Q: The target is a DUF2531 domain-containing protein from Enterobacterales.

Target sequence: MKKRAILTIATIGYLSYLQLFASQNLPMPSAQAEPLINPHLGTLCKAAAAISFGRNFKIMQLDKVDEQGVAWVHYLRPSDHSRWAVRCRLQGDRVIWMSDNPDSSGRWRDGPEDEKLTWQIRNDKLTMKLTYPDGSGDEQTFRLE

Starting minibinder sequence: MAGLTLEEENEYVFDKIEDLKIRFVAAGTPFDERLAILREFLSGVEDPGRRSFFLRIGEDMFEARR

A: All structures and binding changes here are computed by a model that assesses predicted interfaces; none is measured.

Q: What does E11D do in the binder's first helix?

A: It gives a poorer predicted binder. Glu11 rests against target Gly54, whereas the shorter Asp11 forms salt bridges with target Arg55 and Arg77. The binder shifts, and its Asn10 loses hydrogen bonds to the backbone of target Ile51 and Ser52. The new charge pairs may not repay that displacement. The starting design remains the baseline.

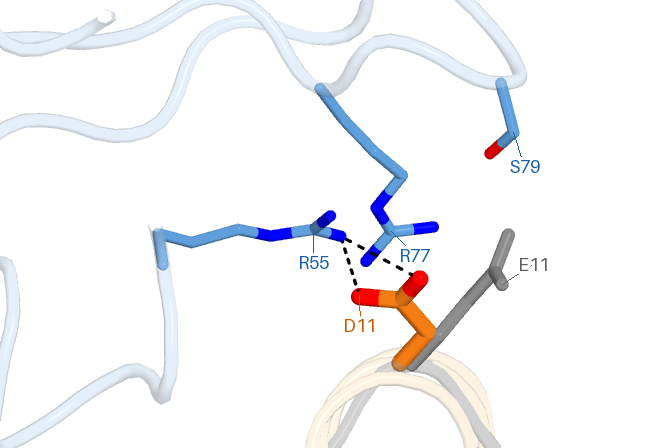
E11D with the old binder laid onto the new pose, showing the old side chain in gray, the new in orange, and target Arg55, Arg77 and Ser79 in blue. The close-ups each come from a single predicted structure, whose polar contacts are dashed; the text goes by what most predictions agree on, which may be fewer bonds.

Q: How about K21R together with V25L?

A: This mutant scores below the baseline. Binder Lys21 hydrogen-bonds to target Ser104 and the backbone of Pro102 and Asp103. Arg21 gives up those bonds and lies against target Trp84 and Asn101, while Leu25 touches target Asp103 as valine does. A looser hold on this loop may be the cost, but neither replacement can be blamed alone.

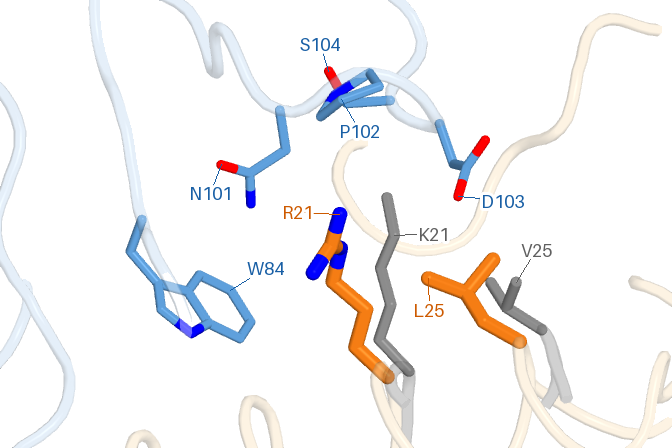
K21R and V25L beside target Trp84 and the loop from Asn101 to Ser104.

Q: What happens with N10T?

A: Predicted binding is greatly reduced. Binder Asn10 hydrogen-bonds to the backbone of target Ile51 and Ser52, while Thr10 simply leans on target Phe53 and Gly54. Binder Leu6 also loses contact with target Asp138. In this sequence, the new packing apparently fails to cover the losses.

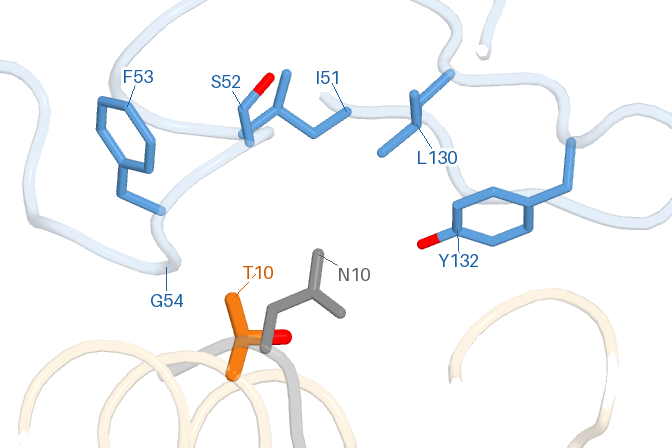
N10T with target Ile51, Ser52, Phe53 and Gly54.

Q: And F53L, in the binder's third helix?

A: It comes out far behind in the prediction. Leu53 meets the same target residues as the binder's Phe53, namely Glu115 and Tyr132, though contacts slip in the first helix. A broad aromatic ring probably fills the space beside that tyrosine better than a smaller, branched side chain.

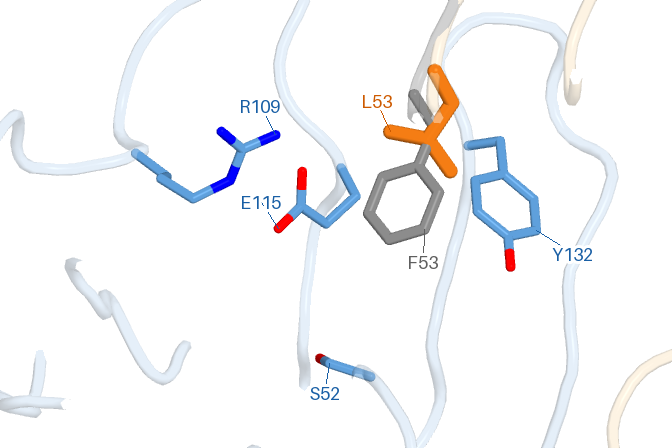
F53L among target Ser52, Arg109, Glu115 and Tyr132.

Q: How does V25R fare?

A: The mutant is a much poorer predicted binder. Binder Val25 sits against target Asp103, and Arg25 adds a salt bridge to it. However, binder Lys21 loses its hydrogen bonds to the backbone of target Pro102 and Asp103. A bulky positive residue one helical turn away may disturb the lysine, so an added salt bridge needs weighing against its effect on neighbors.

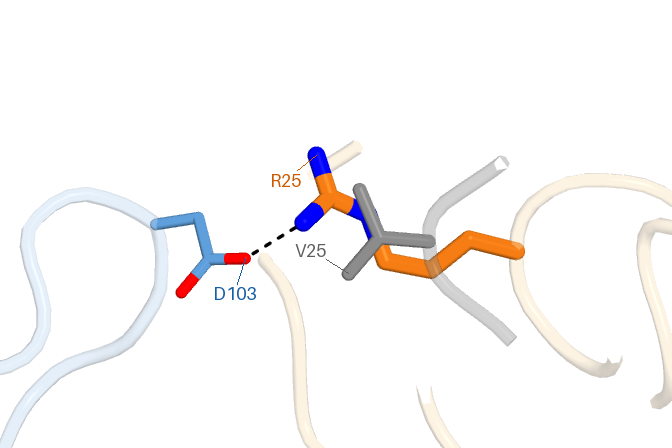
V25R next to target Asp103.

Q: What about reversing a charge with R56E?

A: That scores far below the baseline. Binder Arg56 pairs with target Glu113 and Asp114 while lying near target Arg107 and Arg109. Glu56 switches partners, bridging to the arginines and bringing its negative charge close to Asp114. This loop offers both charges, but engaging its acidic side seems to matter more from this position.

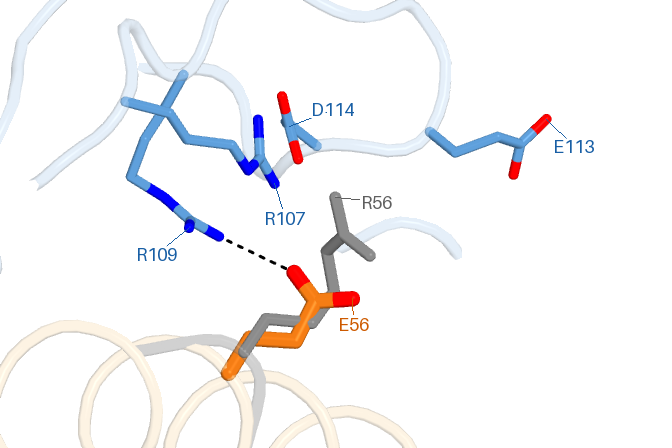
R56E with target Arg107, Arg109, Glu113 and Asp114.

Q: What does I22G change?

A: Predicted binding is essentially unchanged. Binder Ile22 touches target Trp84, and glycine, having no side chain, makes no lasting contact. Binder Glu18, Lys21 and Met61 also cover that tryptophan, which may make the isoleucine dispensable. The starting design is still the baseline.

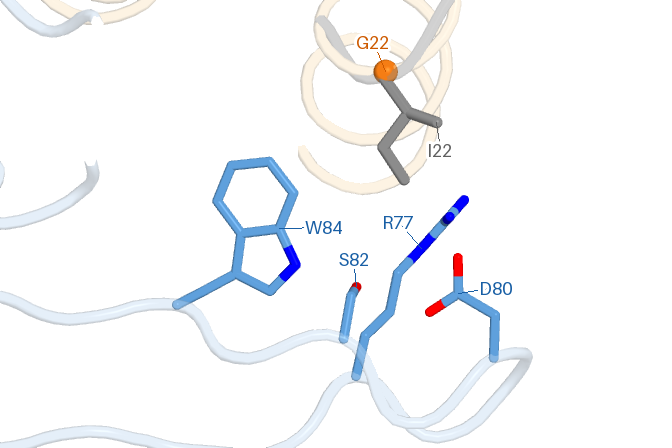
I22G near target Arg77, Asp80, Ser82 and Trp84.

Q: And N10T combined with A64P?

A: The pair comes out ahead in the prediction and becomes the baseline. Binder Thr10 again trades asparagine's hydrogen bonds for contact with target Phe53 and Gly54. In the binder's tail, Ala64 only grazes target Asp103, and Pro64 only grazes Asp103 and Ser105. Elsewhere, binder Phe53 gains contact with target Ser52 and Leu130.

Since N10T alone scores far lower, proline appears to make the difference, at least alongside threonine. Its faint contacts do not explain why, although its ring could restrict the tail's shape.

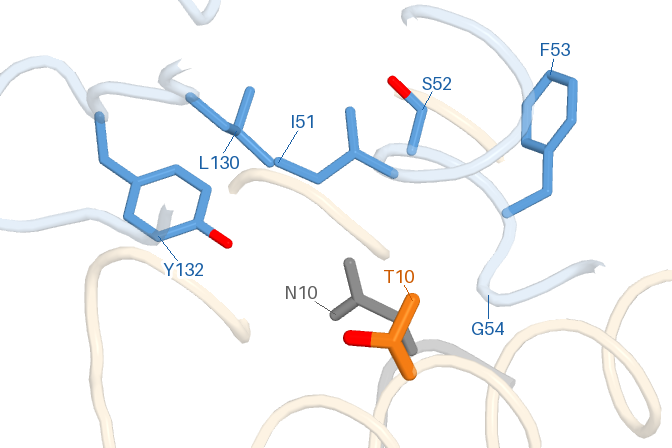
N10T, from the mutant that also carries A64P, with target Ile51 to Gly54, Leu130 and Tyr132.

Q: What does G49A do on that baseline?

A: It makes a better predicted binder and is carried forward. Binder Gly49 scarcely reaches target Tyr132 and Asp134, whereas alanine's methyl group settles against the tyrosine. Alanine also favors a helix more than glycine does, so both packing and a steadier third helix may contribute.

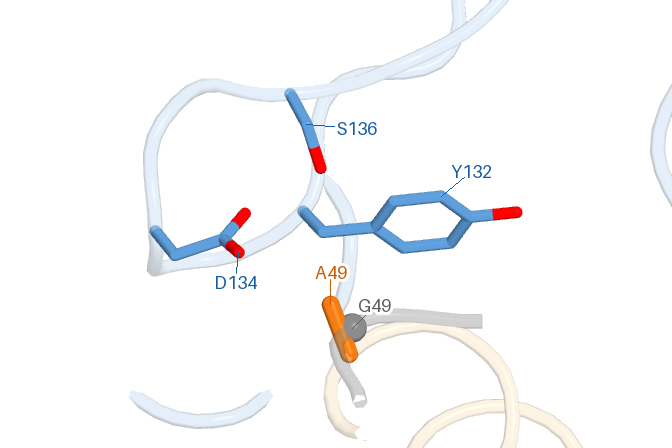
G49A beside target Tyr132, Asp134 and Ser136.

Q: How do F53M and R65Q fare together?

A: Predicted binding is reduced, so neither is kept. Binder Phe53 nestles among target Ser52, Glu115, Leu130 and Tyr132. Met53 lies instead along target Ser52, Phe53 and Gly54, with its backbone hydrogen-bonded to Tyr132. Binder Gln65 bonds to the backbone of target Pro102 and Ser104, a loop that Arg65 only brushes. The pose shifts, and binder Thr10 loses its packing. Removing the ring is a plausible cause, given F53L, but this mutant does not separate the replacements.

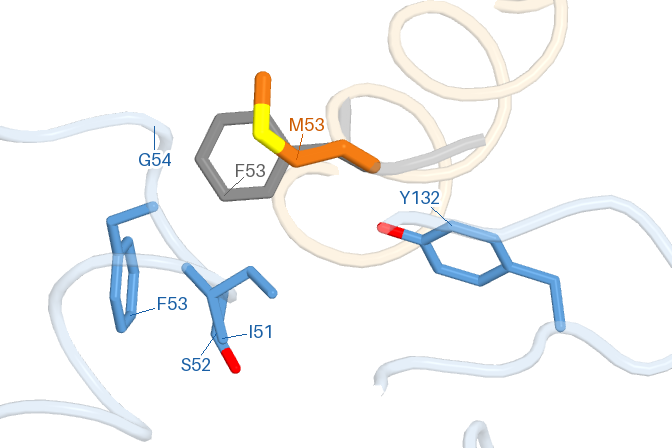
F53M with target Ser52, Phe53, Gly54 and Tyr132, the old binder laid onto the new pose.

Q: What about I57L?

A: It scores about level with the baseline, which stays as it is. Binder Ile57 contacts target Trp97 and Arg109, and Leu57 retains only the tryptophan. A similar hydrophobic side chain against that ring seems sufficient.

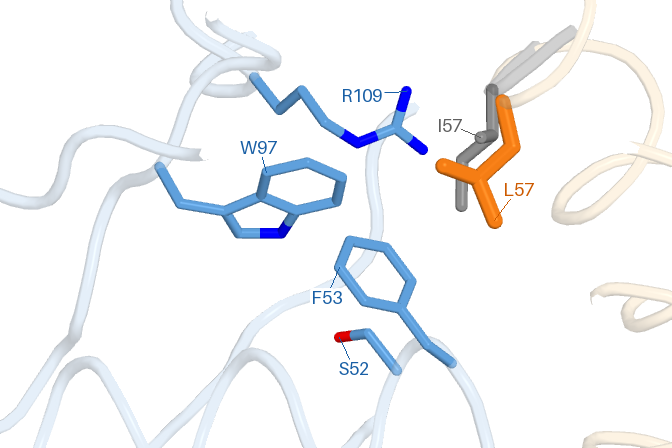
I57L with target Ser52, Phe53, Trp97 and Arg109.

Q: And K21R by itself?

A: The prediction shows no real change, and lysine stays. Both side chains lie against target Trp84. Binder Lys21 hydrogen-bonds to the backbone of target Asp103, while Arg21 bonds to target Ser104 and the Pro102 backbone, apparently an even trade. This hints that V25L contributes to the earlier pair's decline, although the baseline now differs.

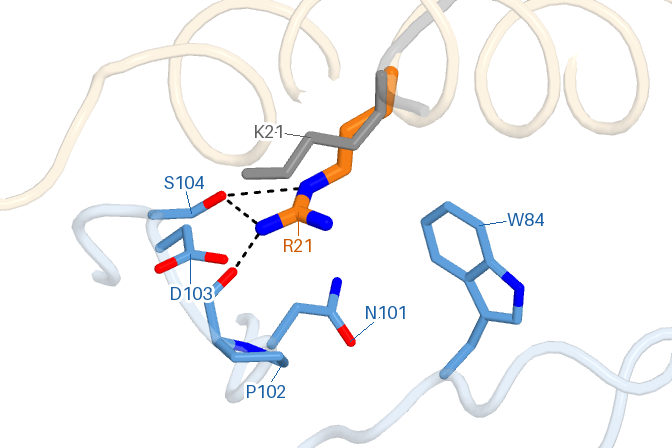
K21R alongside target Trp84, Pro102, Asp103 and Ser104.

Q: What comes of F14M?

A: Predicted binding is improved, and Met14 joins the baseline. Binder Phe14 touches target Ser52 and Phe53, while methionine touches only the latter. Some polar contacts disappear elsewhere too, so the contacts do not account for the gain. Perhaps a flexible side chain fits the target's ring more comfortably.

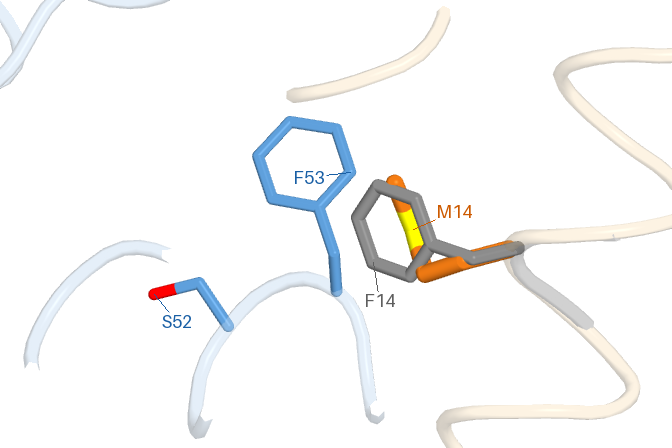
F14M beside target Ser52 and Phe53.

Q: What about M14R at the same position?

A: This mutant falls far behind in the prediction. Arg14 still reaches target Phe53, as Met14 does, and binder Lys21 loses contact with target Asp103. Those changes say little about so large a drop. Since both phenylalanine and methionine are nonpolar, a likely cost is partly burying a charge with no acidic partner.

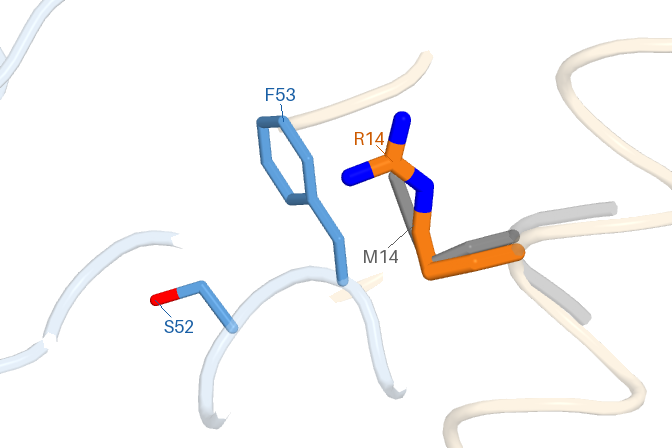
M14R beside target Ser52 and Phe53.

Q: How does K21Q with I57V compare?

A: It roughly ties with the baseline in the prediction and is not carried forward. Binder Gln21 keeps lysine's contact with target Trp84 but lets go of Asp103 and Ser104. Binder Val57 keeps isoleucine's contact with target Trp97 but not Arg109. Covering the tryptophans may be the main job of both positions, though opposing effects could also cancel.

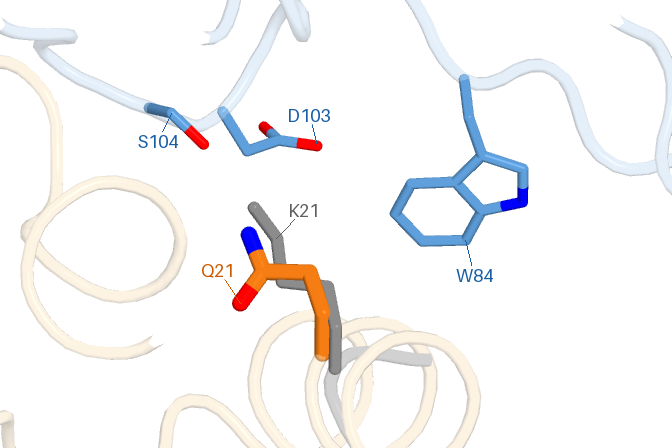
K21Q with target Trp84, Asp103 and Ser104.

Q: What happens with D15T and D60W?

A: The result is a far poorer predicted binder. In the baseline, binder Asp15 forms salt bridges with target Arg55 and Arg77, and binder Asp60 with target Arg107 and Arg109. The mutant cannot be placed reliably on the target, so its contacts are unknown. Lost charge pairing, tryptophan's bulk or both could be responsible.

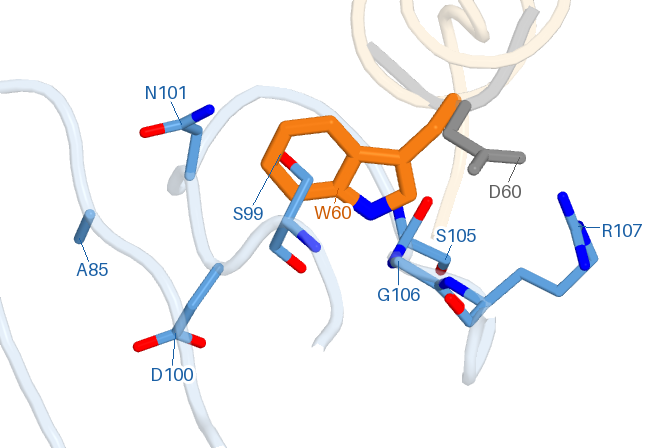
D60W near target Ser99, Asn101, Ser105 and Arg107, with the mutant laid onto the baseline's pose.

Q: And T10L?

A: It scores below the baseline, so threonine stays. Binder Thr10 rests on target Phe53 and Gly54, whereas Leu10 meets target Ser52 instead. Binder Arg50 also loses its hydrogen bond to target Tyr132. Leucine may be too large to sit in the same place along this stretch of backbone.

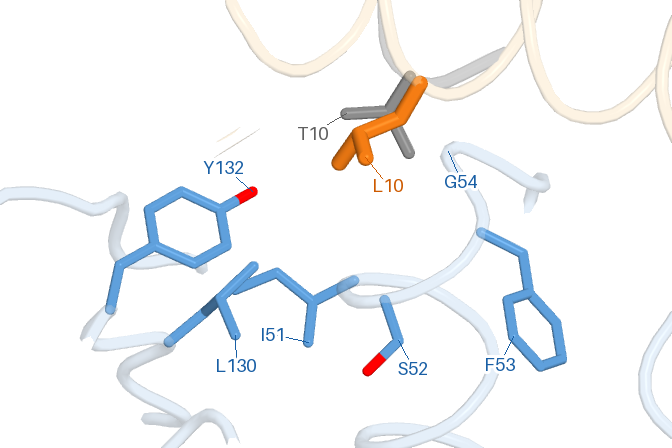
T10L with target Ser52, Phe53, Gly54 and Tyr132.

Q: What does V25T do?

A: It leaves predicted binding about the same, and valine is retained. Binder Thr25 hydrogen-bonds to target Asp103 where Val25 merely touches it, and binder Lys21 gains a salt bridge to that aspartate. Threonine is close to valine in size, while the lower-scoring mutants at this position carry leucine or arginine. Compactness may therefore count for more than polarity.

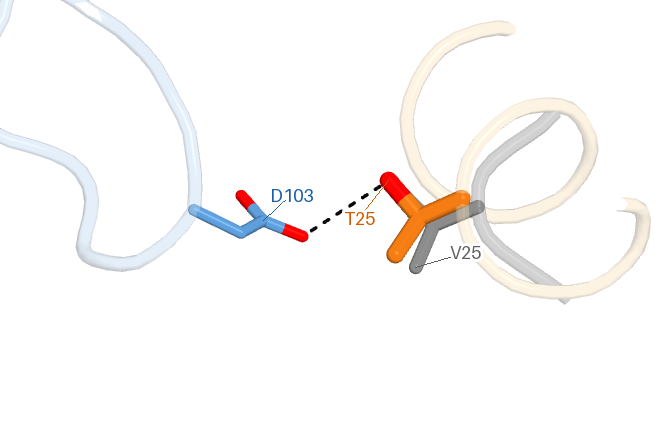
V25T next to target Asp103.

Q: Which design ranks highest overall?

A: The one carrying N10T, F14M, G49A and A64P. It is a far better predicted binder than the start, and its interface is modelled with confidence.

Its sequence: MAGLTLEEETEYVMDKIEDLKIRFVAAGTPFDERLAILREFLSGVEDPARRSFFLRIGEDMFEPRR

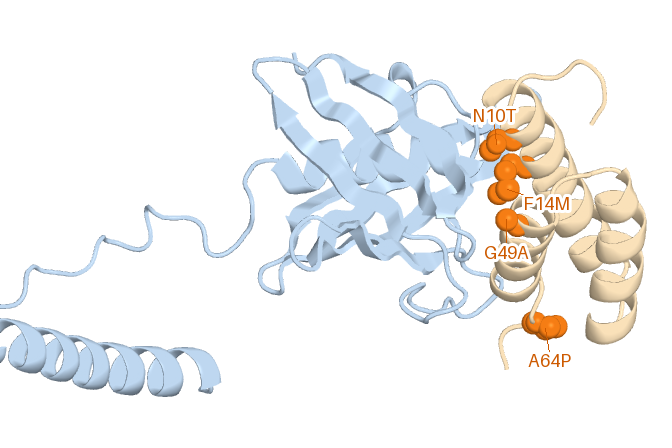
The whole final complex, with the target pale blue, the binder pale orange and the side chains that differ from the start as orange spheres.

Q: What does this target want from a binder?

A: The predictions favor matched charges along the binder's first and third helices. Binder Asp15 and Glu18 face target Arg55 and Arg77, binder Asp60 faces target Arg107 and Arg109, and binder Arg56 reaches target Glu113 and Asp114. The case for Glu18 rests on contacts alone, and the binder's aspartates are only replaced together.

For packing, they favor an aromatic ring at binder position 53 and alanine at 49, both against target Tyr132, and methionine at 14 against target Phe53. Threonine at binder position 10 is favored in company with proline at 64. There is more freedom at binder positions 21, 22 and 57, apparently as long as target Trp84 and Trp97 stay covered, and position 25 accepts valine or threonine.

They argue against arginine at binder positions 14 or 25, reversing the charge at 56, giving up the ring at 53, and removing the acids at 15 and 60 together. Leucine at 10 and aspartate at 11 are also disfavored. An extra salt bridge does not ensure better predicted binding, especially when existing hydrogen bonds are lost along with it.